The target is a bacterial HTH arsR-type domain-containing protein.

Target sequence: MKRDIQKQNEEKLCFELAEFFKIFSDSTRIRILNLLKRQELSVGDIAEELKMHQSAISHQLRILKQSRLVKVRREGKNSFYSLDDEHIEIILQYGIDHINERGK

Starting minibinder sequence: LNLSGASPEPLDYLMRAIDTQYNTLEDFLEEQRRQREGATEEDLEDDRATEAMLAVMEEVYGIALRARAALDQ

Backbone model:
Amino acid sequence: MKRDIQKQNEEKLCFELAEFFKIFSDSTRIRILNLLKRQELSVGDIAEELKMHQSAISHQLRILKQSRLVKVRREGKNSFYSLDDEHIEIILQYGIDHINERGK
Amino acid sequence: LNLSGASPEPLDYLMRAIDTQYNTLEDFLEEQRRQREGATEEDLEDDRATEAMLAVMEEVYGIALRARAALDQ
């Protein structure tokens, strides 16, 4: 019984990791995530920075939110987006450290 | 991270996803570098983040591959 639960968790993890990496294959989503790494921004701010239409940015933010990579904070009428999970920052830092080791 | 208990089909799914996404992301990084004349510090930080994700994909692929190979006995 305990082993069956562990197997189910590992198989679920495979599917979750696959979906996570699929999100990172789109250049627009990567640009949004890099921008949000540095600051919390509204849809309009992101659209201005990337020189894209707000409708395109809003669509990508919805995908990122559904995948739990970004979160929204509401302040009155304004909505601000930021990275949802501290794990994303840790994963990026882990990869940066790994690259530095390979550079030797 | 431990995937050694997973069945072949979830492992194959993960490896195929990583393989496809790795190539796409690598092409993105190369295209970004080709298009700019001089890299700003912000450009270099963005490149490092992309390279970090490529490194994570490589590592997770290796874990999945070893688990998958163990099932082929």
């Amino acid at each position: 019984m305990k082993r069956d639960i562990q197997k189910q968790n590992e198989e679920k993890l495979c599917f979750e990791l696959a979906e996570f990496f699929k999100i990172f294959s789109d250049s627009t989503r990567i640009r949004i995530l890099n921008l949000l790494k540095r600051q919390e921004l509204s849809v309009g701010d992101i659209a201005e920075e990337l020189k894209m239409h707000q409708s395109a940015i809003s669509h990508q933010l919805r995908i990122l939110k559904q995948s739990r990579l970004v979160k929204v904070r509401r302040e009155g009428k304004n909505s601000f987006y930021s990275l949802d999970d501290e794990h994303i920052e840790i994963i990026l830092q882990y990869g940066i450290d790994h690259i530095n080791e390979r550079g030797k | 991270l431990n995937l050694s208990g997973a069945s072949p089909e979830p492992l194959d799914y993960l490896m195929r996803a990583i393989d496809t996404q790795y190539n796409t992301l690598e092409d993105f990084l190369e295209e970004q570098r080709r298009q700019r004349e001089g890299a700003t510090e912000e450009d270099l930080e963005d490149d490092r983040a992309t390279e970090a994700m490529l490194a994570v994909m490589e590592e997770v692929y290796g874990i999945a591959l070893r688990a998958r190979a163990a099932l082929d006995q």

All structures and binding outcomes here are computer predictions rather than measurements.

## Variant 1

Mutating binder leucine 3 to alanine is predicted to make binding far worse. Leu3 sits in the N-terminal loop against target Cys14, and with alanine there the complex can't be modelled reliably. The larger hydrophobic side chain probably helps hold this loop on the target.

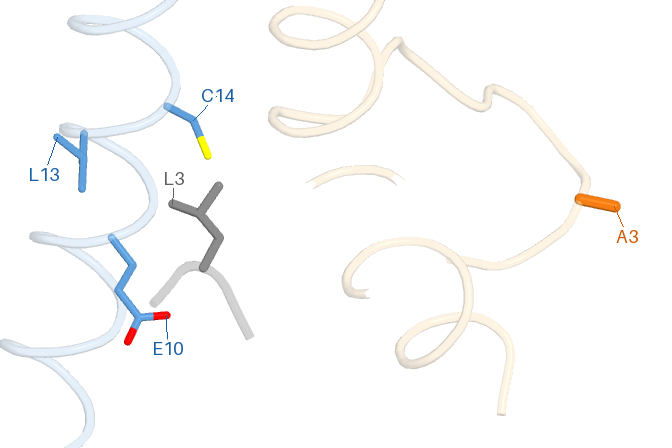
Leucine 3 to alanine, overlaid on the earlier pose, with the old side chain gray, the new one orange and target Glu10, Leu13 and Cys14 blue. Dashes in these pictures mark polar contacts in a single prediction; the description keeps to bonds found in a majority of the models.

## Variant 2

A binder with proline 10 to aspartate, alanine 49 to lysine, valine 56 to glutamate and leucine 65 to glutamate should come out far behind the starting design. Pro10, in helix 1, touches target Glu11, Cys14 and Phe15, while Val56, in helix 2, meets target Phe21, Ile91 and Gly95. No dependable structure emerges. Putting carboxylates against these largely nonpolar patches is a plausible cause, though no mutation is tested alone.

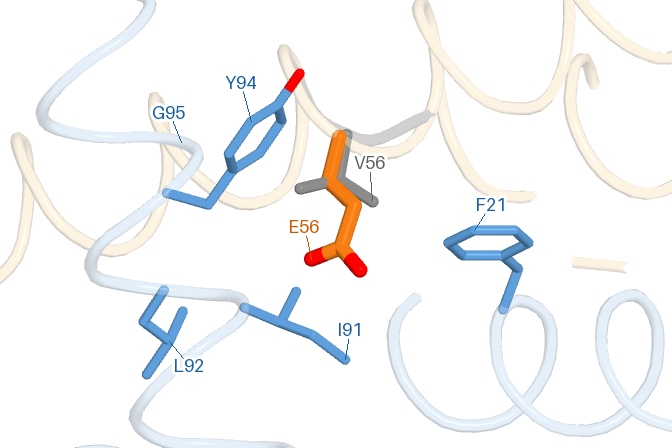
Valine 56 to glutamate, overlaid on the earlier pose near target Phe21, Ile91 and Gly95.

## Variant 3

With tyrosine 13 to phenylalanine, isoleucine 18 to methionine, leucine 25 to arginine and glutamate 58 to alanine, the binder is expected to bind much less tightly. Its position on the target becomes uncertain. Phenylalanine lacks the hydroxyl for Tyr13's hydrogen bonds to target Glu19 and Lys22, methionine replaces a branched neighbor of target Phe21, and arginine brings charge beside target Ile30. Any of these could contribute.

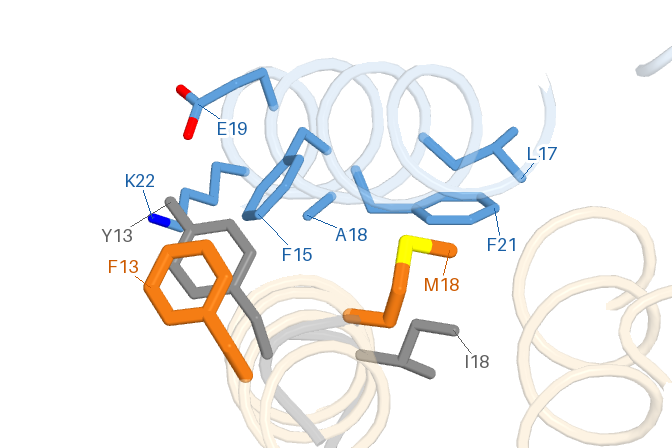
Tyrosine 13 to phenylalanine and isoleucine 18 to methionine, overlaid on the earlier pose near target Glu19, Phe21 and Lys22.

## Variant 4

On changing glutamine 21 to glycine, predicted affinity increases greatly. Binder Gln21, in helix 1, lies against target Phe21, Lys22 and Ser25 and hydrogen bonds to that serine, whereas glycine only grazes the surface. The gains appear elsewhere: binder Thr20 reaches target Ser25, binder Leu25 meets target Phe24, and binder Glu42 adds a backbone hydrogen bond with target Arg38. Binder Met53 loses touch with target Phe21.

Removing the side chain seems to let the helix settle closer, outweighing both the lost hydrogen bond and glycine's usual cost to helix stability. This becomes the best design so far.

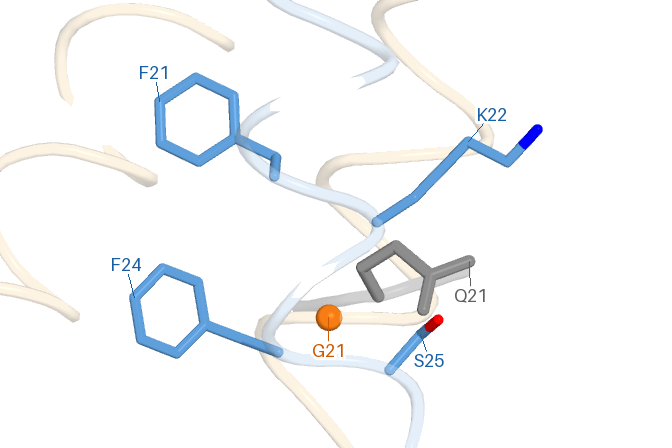
Glutamine 21 to glycine, with target Phe21, Lys22, Phe24 and Ser25.

## Variant 5

For threonine 24 to alanine, the affinity prediction points sharply down. In the best design so far, binder Thr24 rests on target Phe24 and Ser25, and the alanine version has no convincing bound arrangement. Alanine may be too small to fill that space, so trimming helix 1 is no general recipe.

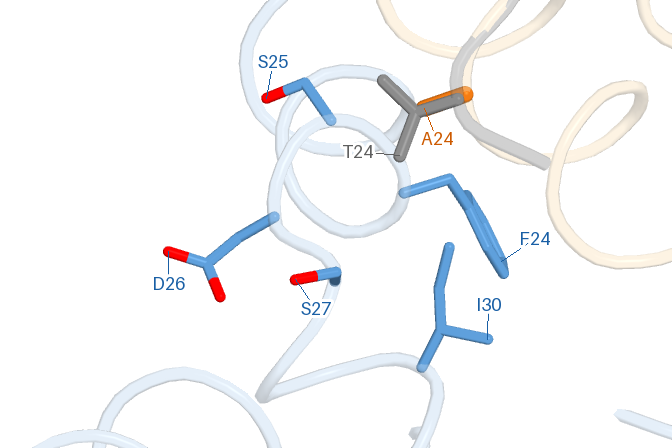
Threonine 24 to alanine, overlaid on the earlier pose near target Phe24 and Ser25.

## Variant 6

Alanine 6 to tyrosine, serine 7 to asparagine, leucine 11 to proline and glutamine 32 to threonine together give far worse predicted binding. Beforehand, binder Ala6 touches target Glu11, Ser7 hydrogen bonds to it, and binder Leu11 contacts target Cys14. The variant can't be placed with confidence. Proline could distort helix 1 and tyrosine could crowd the loop, but their effects aren't separable.

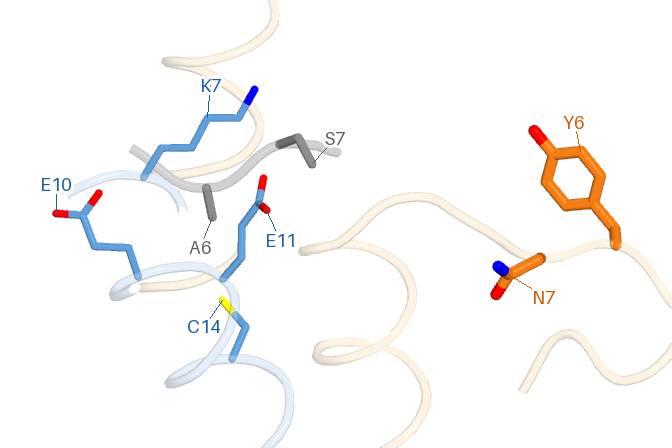
Serine 7 to asparagine and alanine 6 to tyrosine, overlaid on the earlier pose near target Glu10, Glu11 and Cys14.

## Variant 7

If glutamate 59 to serine is tested, it should come out level with the best design so far. Binder Glu59, in helix 2, hydrogen bonds to target Tyr94 and His98. Serine keeps only a contact with His98, while binder Val56 picks up target Gly95. Those hydrogen bonds apparently add little, perhaps because water can replace them. Glutamate stays.

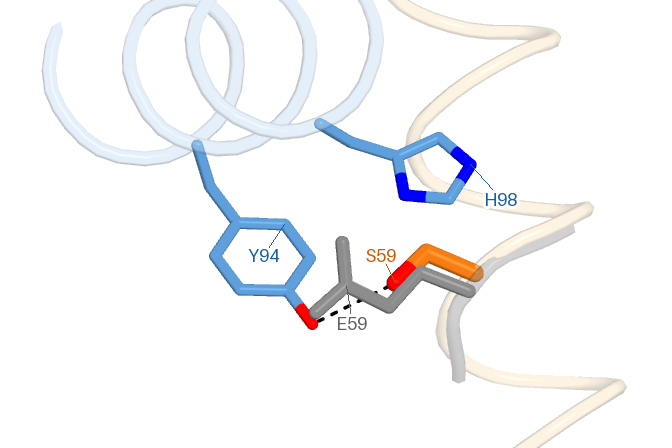
Glutamate 59 to serine, with target Tyr94 and His98.

## Variant 8

With proline 10 to leucine, alanine 49 to lysine, valine 56 to isoleucine and isoleucine 63 to leucine, the binder is expected to bind more tightly. Leu10 keeps target Glu11 and Phe15 but leaves Cys14. Lys49 contacts target Leu92, as alanine does, and Leu63 just brushes target His98. Ile56 stays on target Phe21 and trades Ile91 and Tyr94 for Leu92 and Gly95.

The binder's loop contacts shift too: Asn2 gains a hydrogen bond to target Glu10, while Ser7 loses its bonds to target Glu11. Isoleucine's extra carbon may fill the hydrophobic patch better, but the credit belongs to the group. All four mutations join Gly21 in the best design so far.

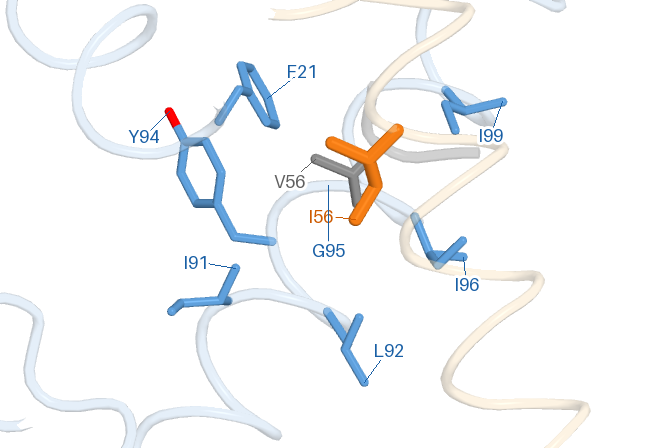
Valine 56 to isoleucine, with target Phe21, Ile91, Leu92, Tyr94 and Gly95.

## Variant 9

When glutamate 59 to serine is repeated on this new background, predicted affinity stays put. Binder Glu59 now lies along target His98 and Ile99 and forms a salt bridge with Arg102. Serine gives up the bridge, keeps Ile99 and hydrogen bonds to His98. The charge pair looks dispensable, but the mutation isn't adopted.

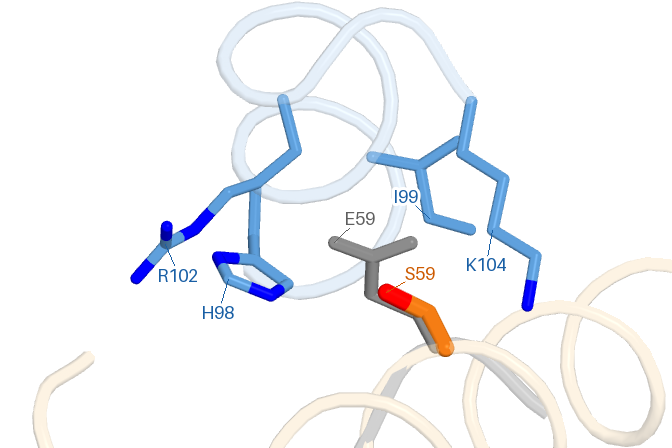
Glutamate 59 to serine, with target His98, Ile99 and Arg102.

## Variant 10

For threonine 20 to aspartate, the affinity prediction is flat. Aspartate keeps only a trace of this helix 1 residue's contact with target Ser25, and binder Tyr13 stops packing against target Lys22. Neither contact seems decisive, and Thr20 stays.

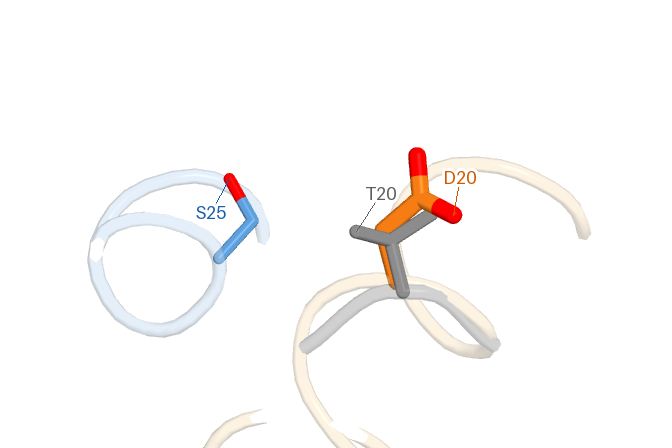
Threonine 20 to aspartate, with target Ser25.

## Variant 11

Serine 4 to asparagine, alanine 17 to methionine, isoleucine 18 to glutamine and aspartate 46 to tryptophan are together predicted to be far worse. There is no trustworthy complex to inspect, but the old contacts suggest reasons. Methionine may not fit where Ala17 meets target Ala18 and Lys22, glutamine puts a polar group by target Phe21, and tryptophan can't make Asp46's salt bridge with target Arg38.

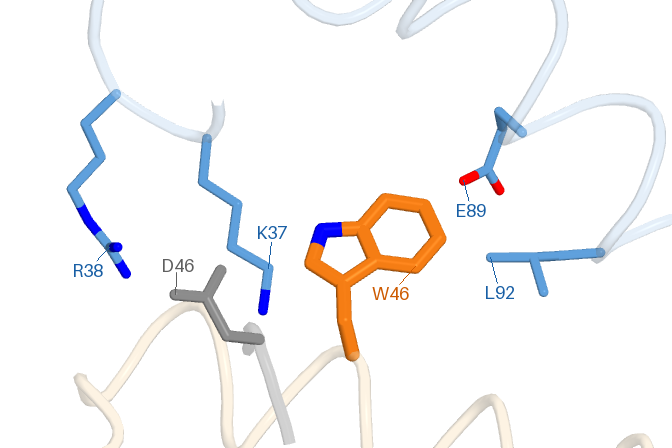
Aspartate 46 to tryptophan, overlaid on the earlier pose near target Lys37 and Arg38.

## Variant 12

A binder with methionine 15 to isoleucine should finish about even with the best design so far. Neither side chain makes a lasting contact with the target from this helix 1 position, which probably explains the tolerance. Met15 is retained.

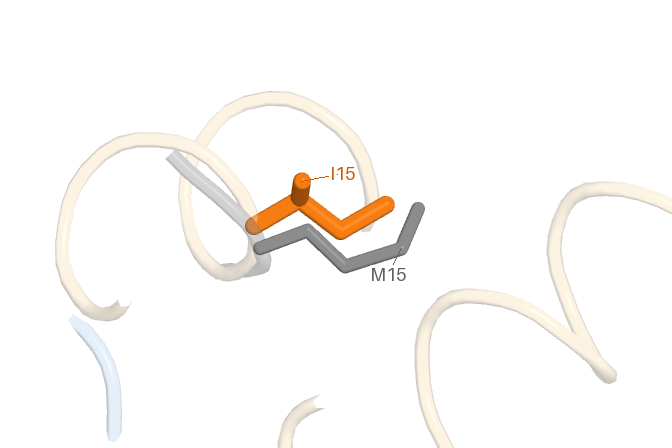
Methionine 15 to isoleucine, with no target residue close enough to draw.

## Variant 13

With phenylalanine 28 to leucine, aspartate 46 to lysine, isoleucine 56 to valine and glutamate 59 to alanine, binding is expected to be much weaker. Lys46 replaces a salt bridge to target Arg38 with a nearby positive charge, and binder Glu42 loses its own bridge to that arginine. Leu28 keeps target Ile30 but trades Asn34 for Ser27, Val56 touches target Ile91 instead of Leu92, and Ala59 drops target Arg102.

Repulsion at Arg38 is a likely contributor. Position 59 is less suspect because serine is tolerated there, but the two smaller hydrophobic residues could also matter.

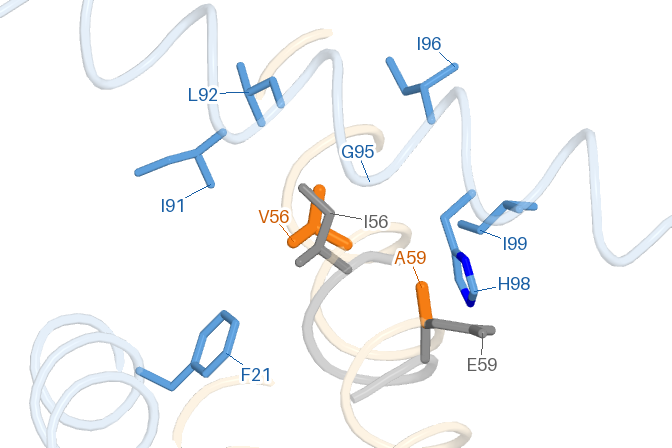
Isoleucine 56 to valine and glutamate 59 to alanine, with target Phe21, Ile91, Leu92, His98 and Ile99.

## Variant 14

Given leucine 3 to lysine, serine 7 to asparagine, aspartate 46 to valine and alanine 52 to leucine, affinity is predicted to decrease. Lys3 leaves target Cys14, and binder Leu1 and Asn2 lose target Leu13 and Glu10 respectively, although Asn7 hydrogen bonds to target Glu11. Leu52 loses alanine's contact with target Ile96.

Val46 touches target Lys37 and Arg38 without a salt bridge. Binder Asp43 pairs with Arg38 instead, which may soften the loss, though binder Arg36 also comes near that positive charge. The loop's lost contacts fit the earlier hint that position 3 needs hydrophobic bulk.

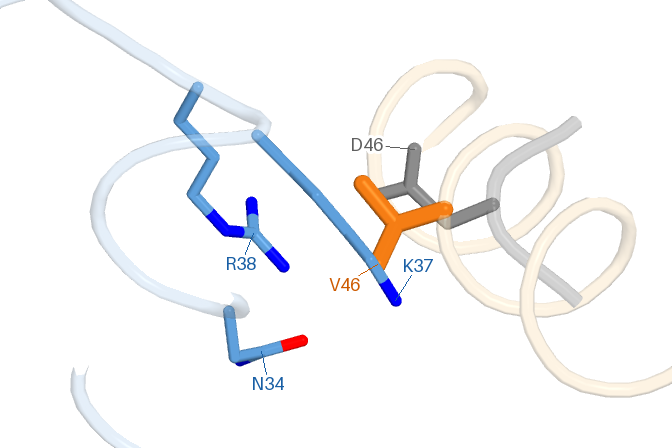
Aspartate 46 to valine, with target Asn34, Lys37 and Arg38.

## Variant 15

For asparagine 2 to serine, computed affinity holds steady. Serine packs less against target Glu10 but preserves the hydrogen bond, and binder Leu3 gains target Leu13. A small polar side chain appears sufficient in this loop position. Asn2 is kept.

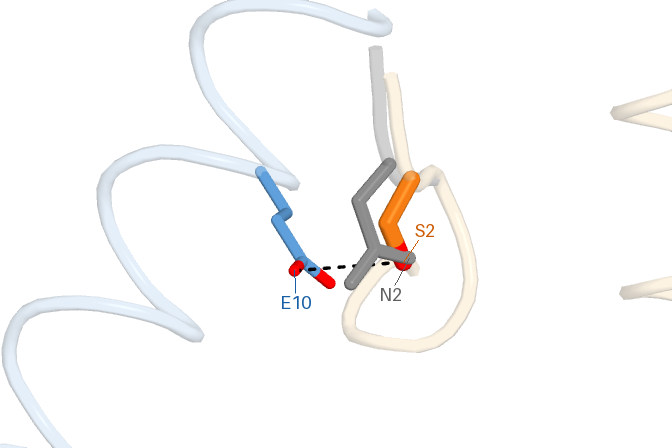
Asparagine 2 to serine, with target Glu10.

## Variant 16

Valine 60 to methionine is predicted to make no real difference. Both residues reach target Phe21 from helix 2, so the site seems to accept either hydrophobic shape without rewarding extra length. Val60 remains.

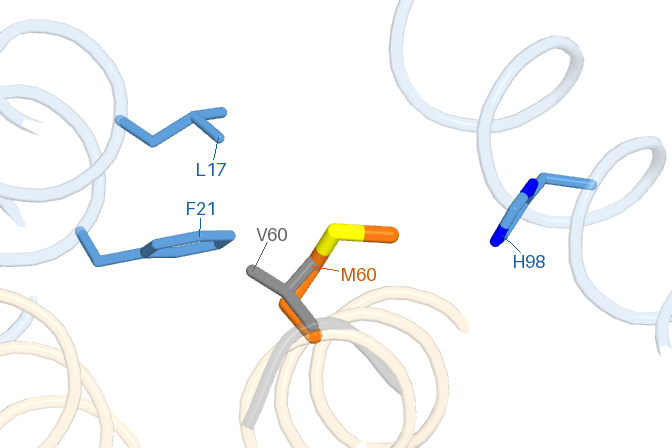
Valine 60 to methionine, with target Leu17, Phe21 and His98.

## Variant 17

If tyrosine 13 to asparagine is tested, it should roughly match the best design so far. Binder Tyr13 covers target Phe15, Ala18 and Lys22 and hydrogen bonds to Glu19 and Lys22. Asparagine keeps only the bond to Lys22, while binder Leu10 gains target Cys14. The contacts don't readily explain why losing the ring costs so little. The mutation isn't carried forward.

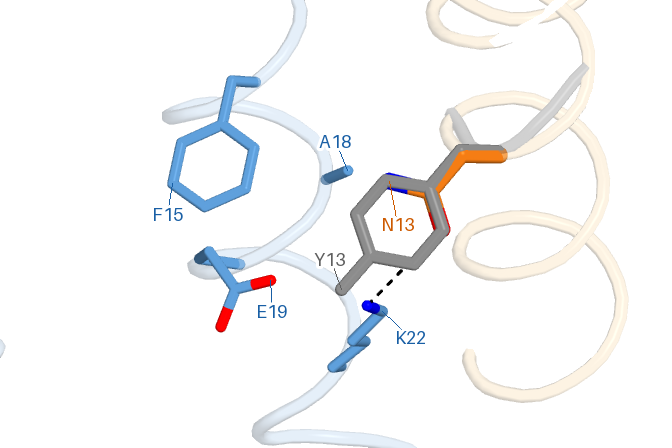
Tyrosine 13 to asparagine, with target Phe15, Ala18, Glu19 and Lys22.

## Variant 18

With glycine 5 to glutamine, tyrosine 13 to glycine, leucine 14 to valine and alanine 17 to valine, expect much weaker binding. Binder positions 5 and 13 disengage, and the loop's hydrogen bonds to target Glu10 disappear. Leu14 spans target Cys14, Leu17, Ala18 and Phe21, whereas Val14 reaches only Phe15 and Ala18. Binder Val17 loses target Ala18.

New contacts from helix 2, including a salt bridge from Lys49 to target Glu89, evidently don't compensate. Glycine and valine may also destabilize helix 1.

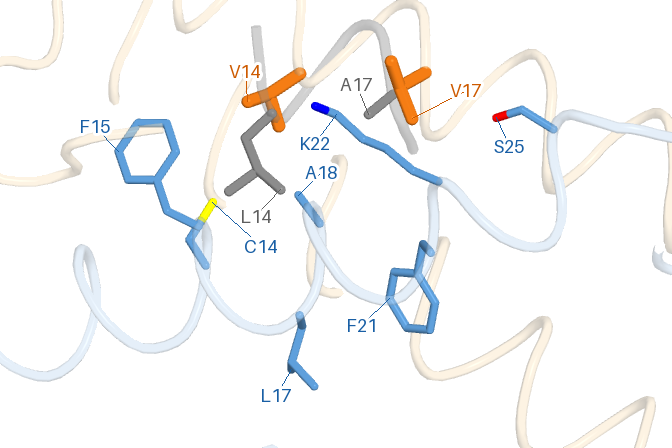
Leucine 14 to valine and alanine 17 to valine, with target Cys14, Leu17, Ala18, Phe21 and Lys22.

## Variant 19

On changing leucine 14 to phenylalanine, predicted affinity falls steeply. The ring meets the same target residues as leucine, but binder Gly5 loses its backbone hydrogen bond to target Glu10, and binder Ala6 comes away from target Glu11 and Cys14. The bulkier side chain probably pushes the neighboring loop aside, and Leu14 stays.

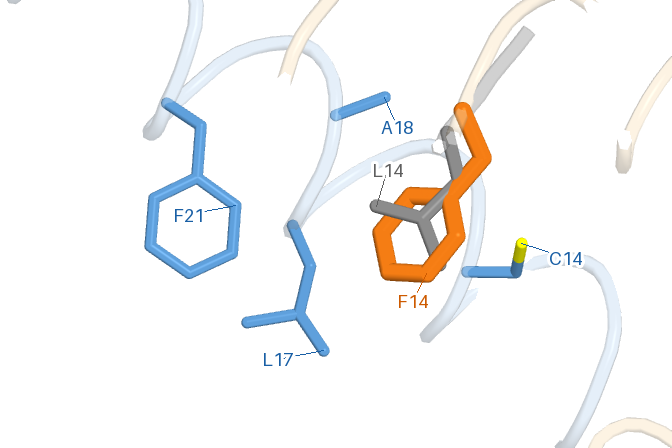
Leucine 14 to phenylalanine, with target Cys14, Leu17, Ala18 and Phe21.

## The final design

The best design overall is variant 8, predicted to bind far better than the start. It carries glutamine 21 to glycine, proline 10 to leucine, alanine 49 to lysine, valine 56 to isoleucine and isoleucine 63 to leucine.

Final sequence: LNLSGASPELLDYLMRAIDTGYNTLEDFLEEQRRQREGATEEDLEDDRKTEAMLAIMEEVYGLALRARAALDQ

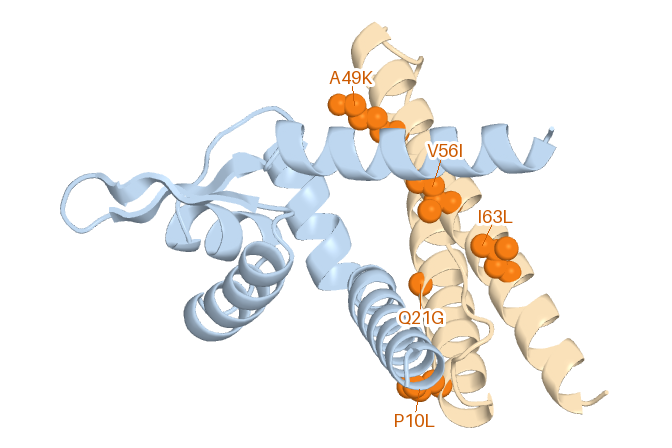
The final complex, with the target pale blue, the binder pale orange and side chains that differ from the start as orange spheres.

## What this target wants

The predictions favor a hydrophobic face around target Phe21, supplied by binder Leu14, Ile18, Ile56, Met57 and Val60. Binder Leu25, Phe28 and Met53 extend it toward target Phe24 and Ile30. Size matters along helix 1, where single mutations favor leucine over phenylalanine at 14, glycine over glutamine at 21 and threonine over alanine at 24.

At the edges, the predictions favor binder Leu3 against target Cys14 and acidic residues at binder positions 42 and 46 facing target Arg38, although the case for the acids rests on contacts and combined mutations. Binder positions 2, 13, 15, 20, 59 and 60 each tolerate the single substitution tried.

The models argue most clearly against adding bulk at binder position 14 or 21 and trimming 3 or 24. Less certainly, they warn against polar or charged groups facing target Phe21, proline within helix 1, and positive charge beside target Arg38.